The target is a PadR family transcriptional regulator from a Hydrogenedentes bacterium. The site in question was a mostly helical surface, bordered by strands and loops, where tyrosines sat among positively charged side chains.

Target sequence: MNDPDTFNIDNWSTQLRKGLVEFCILNMLSQQELYGYDLVKRLTAQPGLAIADGSVYPLLSRMRKVGLVVTRLEESPNGPARKYYALTPEGRRCWAMMNAHWDELARGIESLRGNGTQPGAGP

Starting minibinder, 76 residues long: SEKELYNLLLDDEILEILEERFSEEMKEFRAQMEERGVDLNNPEELEEAEEEMYDQFFDFFDEEYDRLEEALRRRQ

This is the structural model for those sequences.
């Protein structure tokens, strides 16, 4: 089915989601500090986003490395320490900038699609 | 800049490597749980095993990210 010389919708969708997963993580953490397990389970439970947990772990590591999140450990007597994630000040600035532009970005895209039943400005 | 573009491409390469690595770690996790007698068809036992795995994976992938970044910069 997938000819290597033709357009591959799975590749397009994968590239689109890479930026969206980070945006989703920032929005979840803007509301509260989260236990990492809960964060991954909630993200991957969103069927419309089709987020694989294999993409979330490395992304969280990058977000920590570049300073968007910090972690703290909570000791566990019966297993590995539990890691909690919170936004840094830089992470909160990124979150705010992304959200300030999100509605205009989505509206612009929907206006160019033209034939949809729900233009980007309306439900 | 050329340096900013290089860093972006390096980070993307690291993410791709680690995503593939996750698949191998999941195979090992399932094998280990079955050897311990965990019933992965029981939802409660599966959830407990997954939570343990996820907690171990956060530290593992943080360390692997740093290691790969160092190794790939040396390659260049």
């Amino acid at each position: 089915m997938n000819d290597p010389d033709t357009f591959n919708i799975d590749n397009w969708s994968t590239q689109l989601r890479k930026g969206l997963v980070e945006f989703c993580i920032l929005n979840m953490l803007s509301q509260q500090e989260l236990y990492g397990y809960d964060l991954v389970k909630r993200l991957t439970a969103q069927p419309g986003l089709a987020i694989a947990d294999g993409s979330v772990y490395p992304l969280l590591s990058r977000m920590r490395k570049v300073g968007l999140v910090v972690t703290r450990l909570e000791e566990s007597p019966n297993g590995p320490a539990r890691k909690y994630y919170a936004l840094t000040p830089e992470g909160r600035r990124c979150w705010a900038m992304m959200n300030a532009h999100w509605d205009e970005l989505a509206r612009g895209i929907e206006s160019l699609r033209g034939n949809g039943t729900q233009p980007g400005a309306g439900p | 800049s050329e340096k900013e573009l290089y860093n972006l491409l390096l980070d993307d390469e690291i993410l791709e490597i680690l995503e593939e690595r996750f698949s191998e770690e999941m195979k090992e996790f399932r094998a280990q749980m079955e050897e311990r007698g965990v019933d992965l068809n029981n939802p409660e036992e599966l959830e407990e095993a997954e939570e343990e795995m996820y907690d171990q994976f956060f530290d593992f992938f943080d360390e692997e990210y740093d290691r790969l970044e160092e190794a790939l910069r040396r390659r260049q």

The binder's first helix lay against the target's Ser55, Pro58 and Arg62, while its second ran from the target's Tyr37 past Tyr57 to Lys65. Every structure and every verdict on binding here came from a prediction, with nothing measured. At each step, a script edited the best design so far, called the parent sequence.

With E47Q/F57Y, the predicted complex seemed more loosely bound. On the second helix, Gln47 settled against the target's Tyr37, which glutamate had only grazed. The binder's new tyrosine, however, lost the contact Phe57 had made with the target's Tyr57. Its added hydroxyl may have been unwelcome, though neither swap was tried alone.

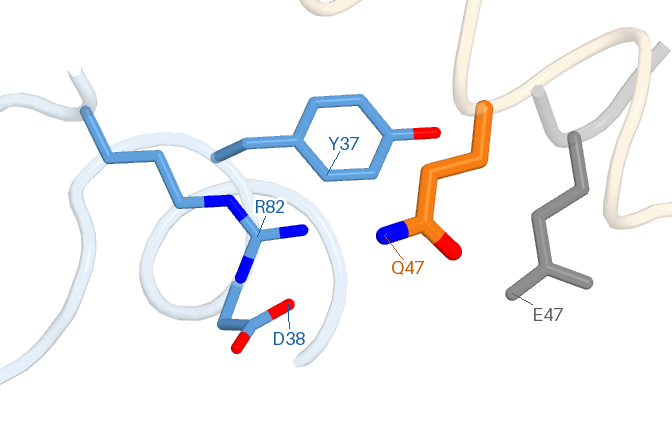
E47Q beside target Tyr37, Asp38 and Arg82, with the old side chain gray, the new one orange and target residues blue. Only one of the repeated predictions is pictured each time, with dashes for its possible hydrogen bonds; a bond that most other predictions lack is treated as absent in the text.

The E69K variant was predicted to bind less tightly than the parent sequence. Glu69, late in the second helix, had formed a salt bridge with the target's Lys65, whereas lysine found no lasting partner. Reversing the charge probably turned attraction into repulsion.

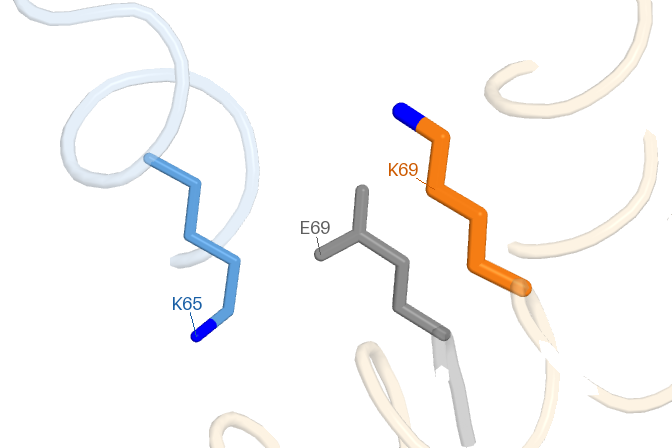
E69K beside target Lys65.

With D12F/E47P, the binder's computed affinity stayed about where it was. Phe12 gave up the first-helix salt bridge from Asp12 to the target's Arg62, but the binder's Asp11 took it over, perhaps covering the loss. Pro47, like the glutamate before it, only skimmed the target's Tyr37. Neither swap was kept.

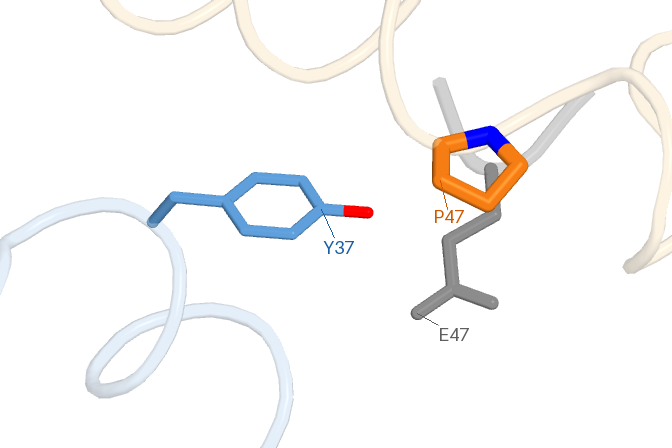
E47P beside target Tyr37.

With L18Q/E69A, predicted binding weakened. The swaps removed a first-helix leucine resting on the target's Pro58 and the acid paired with its Lys65. Either loss could have mattered, but the variant could not be placed reliably, leaving its contacts unknown.

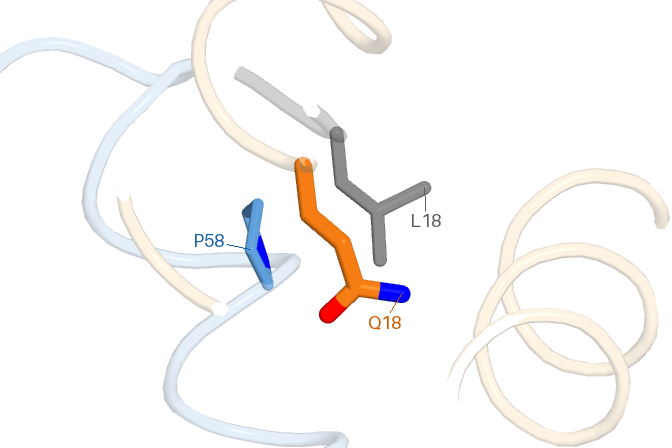
L18Q beside target Pro58.

With L15Y/Y65F, the modelled complex seemed looser. On the first helix, Leu15 had nestled against the target's Pro58, Leu59 and Arg62. Tyrosine kept Pro58 but traded the others for the target's Lys18 and Ser55, hydrogen bonding to the serine's backbone. On the second helix, Phe65 touched the same residues as Tyr65. The binder's Asp12 also lost its salt bridge and Asp62 a backbone hydrogen bond, so the cost may have been indirect.

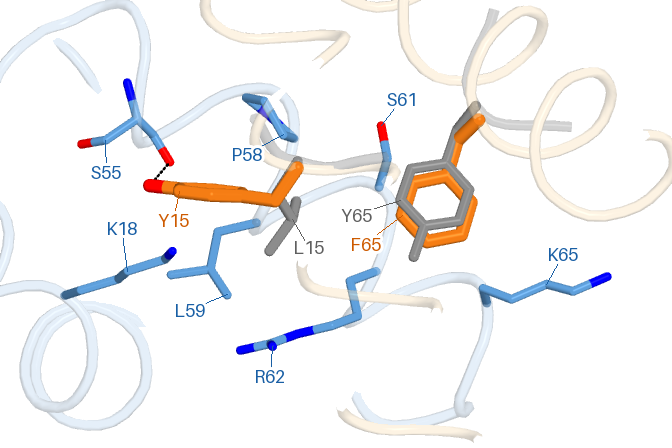
L15Y/Y65F among target Lys18, Ser55, Pro58, Leu59, Ser61, Arg62 and Lys65.

The E19W/D62E variant was expected to bind less tightly than the parent sequence. The binder's Glu19 had rested on the target's Ser55, while Asp62 hydrogen bonded to the target's Ser61 and paired with its Arg64 and Lys83. A longer acid might fit that network poorly, but no trustworthy arrangement emerged to show it.

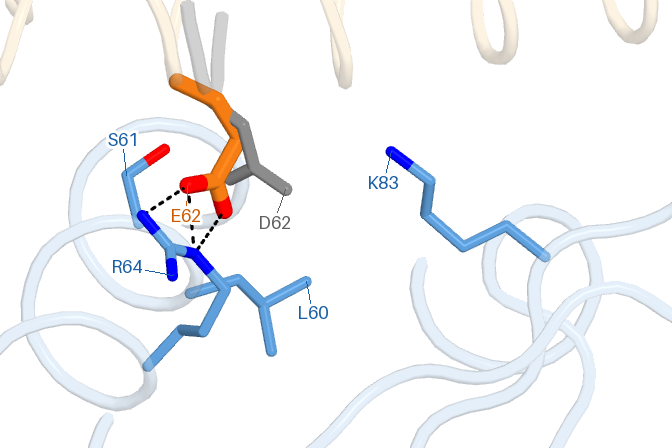
D62E among target Leu60, Ser61, Arg64 and Lys83.

With E50I/E69A, predicted affinity fell sharply. Both swaps stripped acids from the second helix, removing the partners of the target's Lys41 and Lys65. Losing salt bridges at both ends of the site was a plausible cause, although how this variant sat remained uncertain.

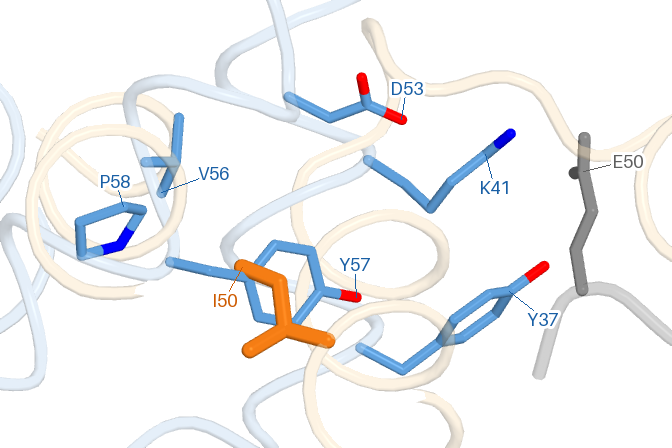
E50I, with the variant laid onto the earlier design's pose, near target Tyr37, Lys41, Asp53 and Tyr57.

With D11Q/Y54F, predicted binding improved, and this became the parent sequence. Gln11 leaned on the target's Arg62 as aspartate had. On the second helix, Phe54 kept the tyrosine's packing against the target's Tyr37, Val40 and Tyr57, while dropping its contact with Lys41 and hydrogen bond to Asp53. This largely nonpolar patch may have preferred a plain ring, but the contacts did not clearly explain the gain, and neither swap was isolated.

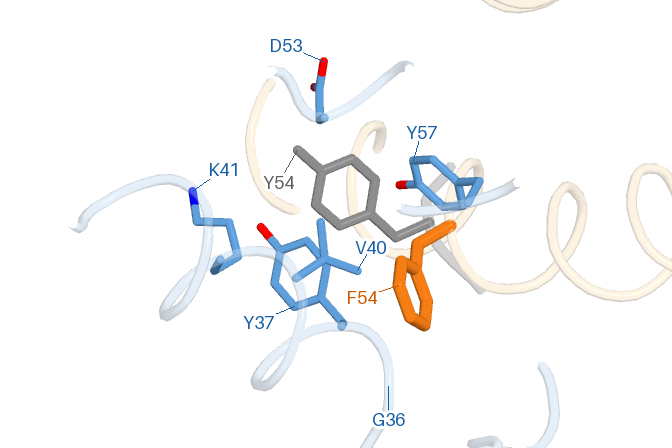
Y54F among target Tyr37, Val40, Lys41, Asp53 and Tyr57.

With E19N/D55W, the modelled complex seemed far more loosely bound. The shorter Asn19 only brushed the target's Ser55. On the second helix, Asp55 had touched the target's Pro80, and tryptophan spread onto its Ala81 and Arg82 too. Meanwhile, the binder's Glu51 lost its salt bridge to Arg82, so the bulky ring may have disturbed its neighbors.

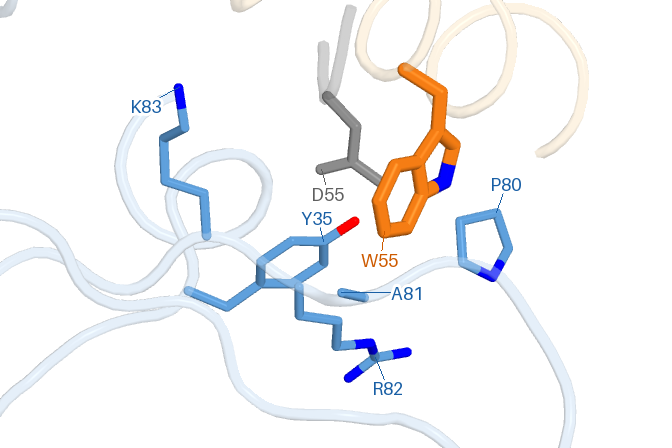
D55W near target Tyr35, Pro80, Ala81, Arg82 and Lys83.

The E19Q/D55G variant was predicted to bind about as tightly as the parent sequence, which stayed in place. Gln19 preserved the contact with the target's Ser55, while Gly55 let go of its Pro80. Apparently neither of these binder acids was essential.

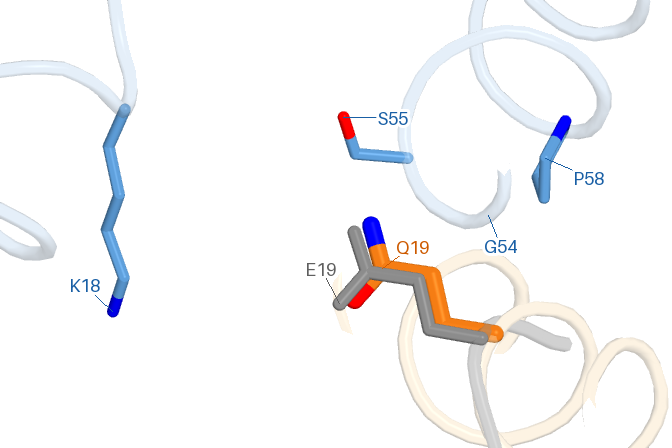
E19Q near target Lys18, Gly54, Ser55 and Pro58.

With F54L/Y65D, computed affinity dropped steeply. The smaller Leu54 no longer reached the target's Val40. Asp65 gained a salt bridge to the target's Arg62, as did the binder's Glu69, but the tyrosine's packing on target Ser61 and Arg62 vanished, along with the binder's Asp12 salt bridge. New charge pairs seemingly could not make up for the lost rings.

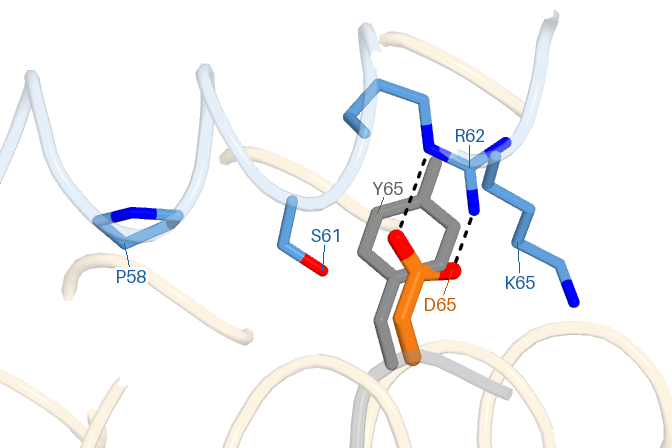
Y65D among target Pro58, Ser61, Arg62 and Lys65.

With E19W alone, predicted binding weakened. Glutamate had sat against the target's Ser55, whereas tryptophan made only glancing contact with its Gly54, Ser55 and Pro58. Since glutamine had kept that packing and asparagine had not, length and shape probably mattered more here than charge.

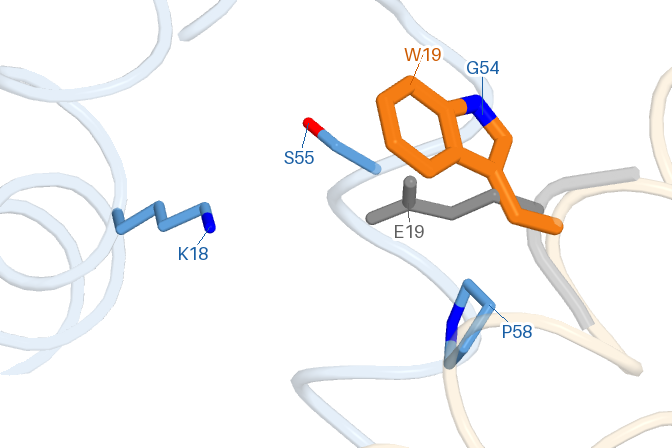
E19W near target Lys18, Gly54, Ser55 and Pro58.

With E51Q/F58T, the predicted complex seemed much more tightly bound, and both second-helix swaps joined the parent sequence. Gln51 kept the hydrogen bond to the target's Tyr35 but gave up the salt bridge to its Arg82. Phe58 had touched the target's Gly36, Tyr57, Leu60, Lys83 and Tyr85, of which threonine retained Tyr57 and Lys83. The binder's Glu50 also gained packing and a hydrogen bond with the target's Tyr37. Shedding a large ring may have let the helix settle better, though the credit belonged to the pair.

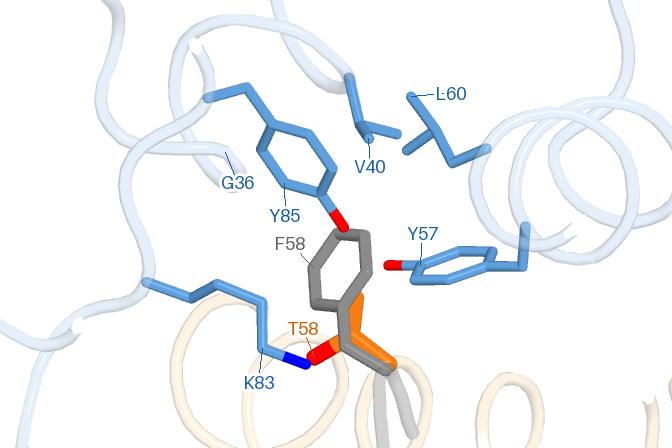
F58T among target Gly36, Val40, Tyr57, Leu60, Lys83 and Tyr85.

The D55L variant was predicted to bind more tightly than the parent sequence, and replaced it. By then Asp55 hardly reached the target, while leucine lay against its Ala81 and Lys83. The binder's Phe54 picked up the target's Tyr85, and Thr58 hydrogen bonded to Lys83, which lost its salt bridge with the binder's Asp62. A medium-sized nonpolar side chain likely suited the alanine and the lysine's hydrocarbon stem.

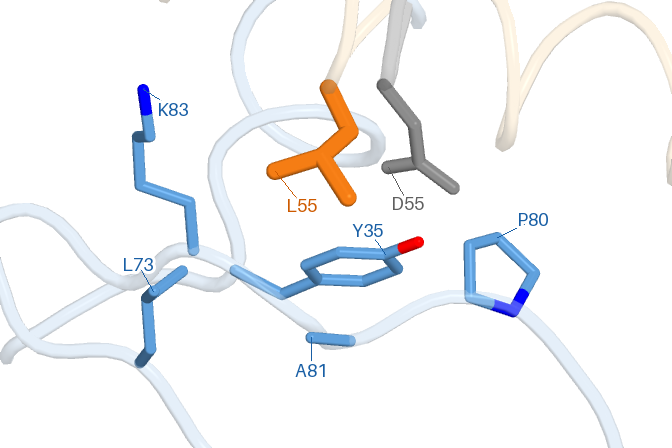
D55L near target Tyr35, Leu73, Pro80, Ala81 and Lys83.

With E47D/E48L, expected affinity was essentially unchanged, and the swaps were left behind. Asp47 kept the glutamate's packing on the target's Tyr37, adding a hydrogen bond there and a salt bridge to its Lys41. Leu48 grazed the target's loop from Asn78 to Pro80, where glutamate had made no stable contact. Why the additions brought no benefit was unclear.

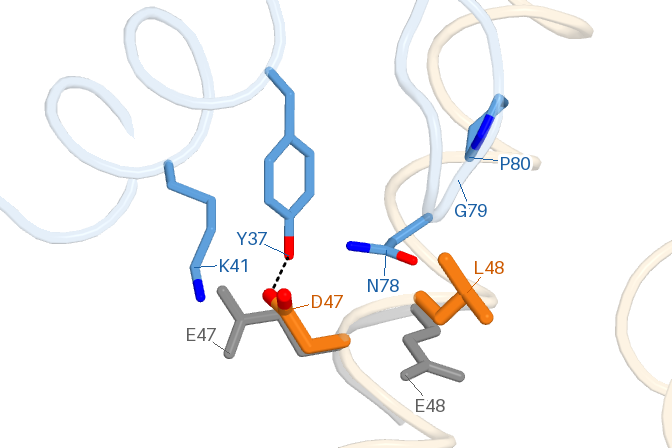
E47D/E48L near target Tyr37, Lys41, Asn78, Gly79 and Pro80.

With F57L, predicted binding held steady, and the parent sequence kept its phenylalanine. Leucine met the target's Tyr57 just as the ring had, suggesting that nonpolar bulk was enough at this position.

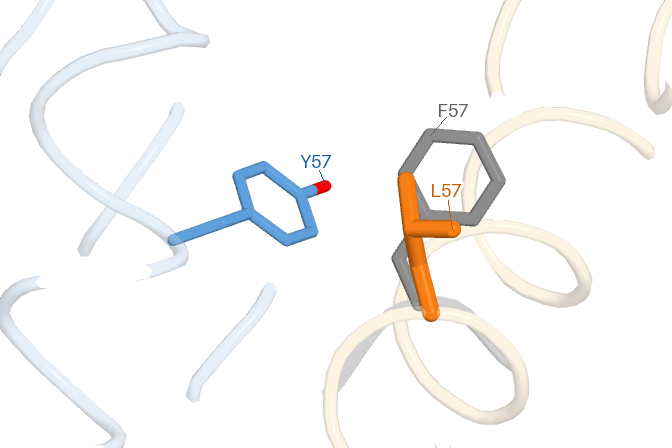
F57L beside target Tyr57.

The best design carried D11Q/E51Q/Y54F/D55L/F58T. It was predicted to bind far better than the start, through a confidently modelled interface.

Final sequence: SEKELYNLLLQDEILEILEERFSEEMKEFRAQMEERGVDLNNPEELEEAEQEMFLQFTDFFDEEYDRLEEALRRRQ

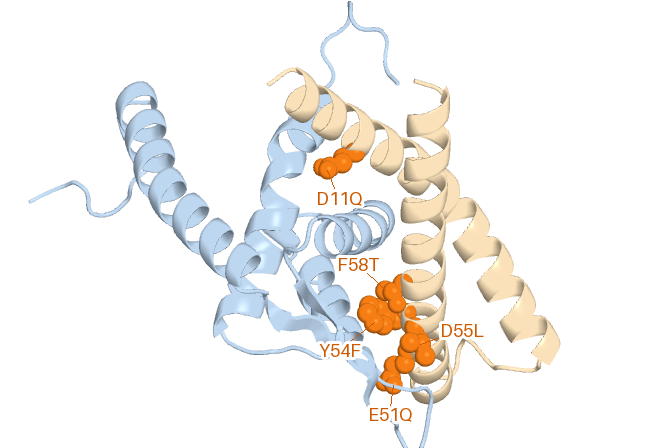
The final complex, with the target pale blue, the binder pale orange and side chains changed from the start as orange spheres.

The predictions favored a nonpolar center with carefully sized side chains. The binder's Phe54 covered the target's Tyr37, Val40 and Tyr57, Leu55 met its Ala81 and Lys83, and binder position 57 accepted phenylalanine or leucine. The small Thr58 was favored together with Gln51, as Phe54 was with Gln11. The binder's Leu15, Leu18, Phe22, Phe61 and Tyr65 completed the packing along the target helix bearing Pro58.

Around that center, the predictions favored keeping acids opposite the target's positive charges, most clearly Glu69 facing Lys65, with the binder's Asp12, Asp59, Asp62 and Asp66 also forming salt bridges. Binder position 19 looked best with glutamate or glutamine. The clearest things to avoid in the binder were lysine at 69 and tryptophan at 19. Paired swaps also cautioned against tryptophan at 55, losing the acids at both 50 and 69, and giving up the rings at both 54 and 65.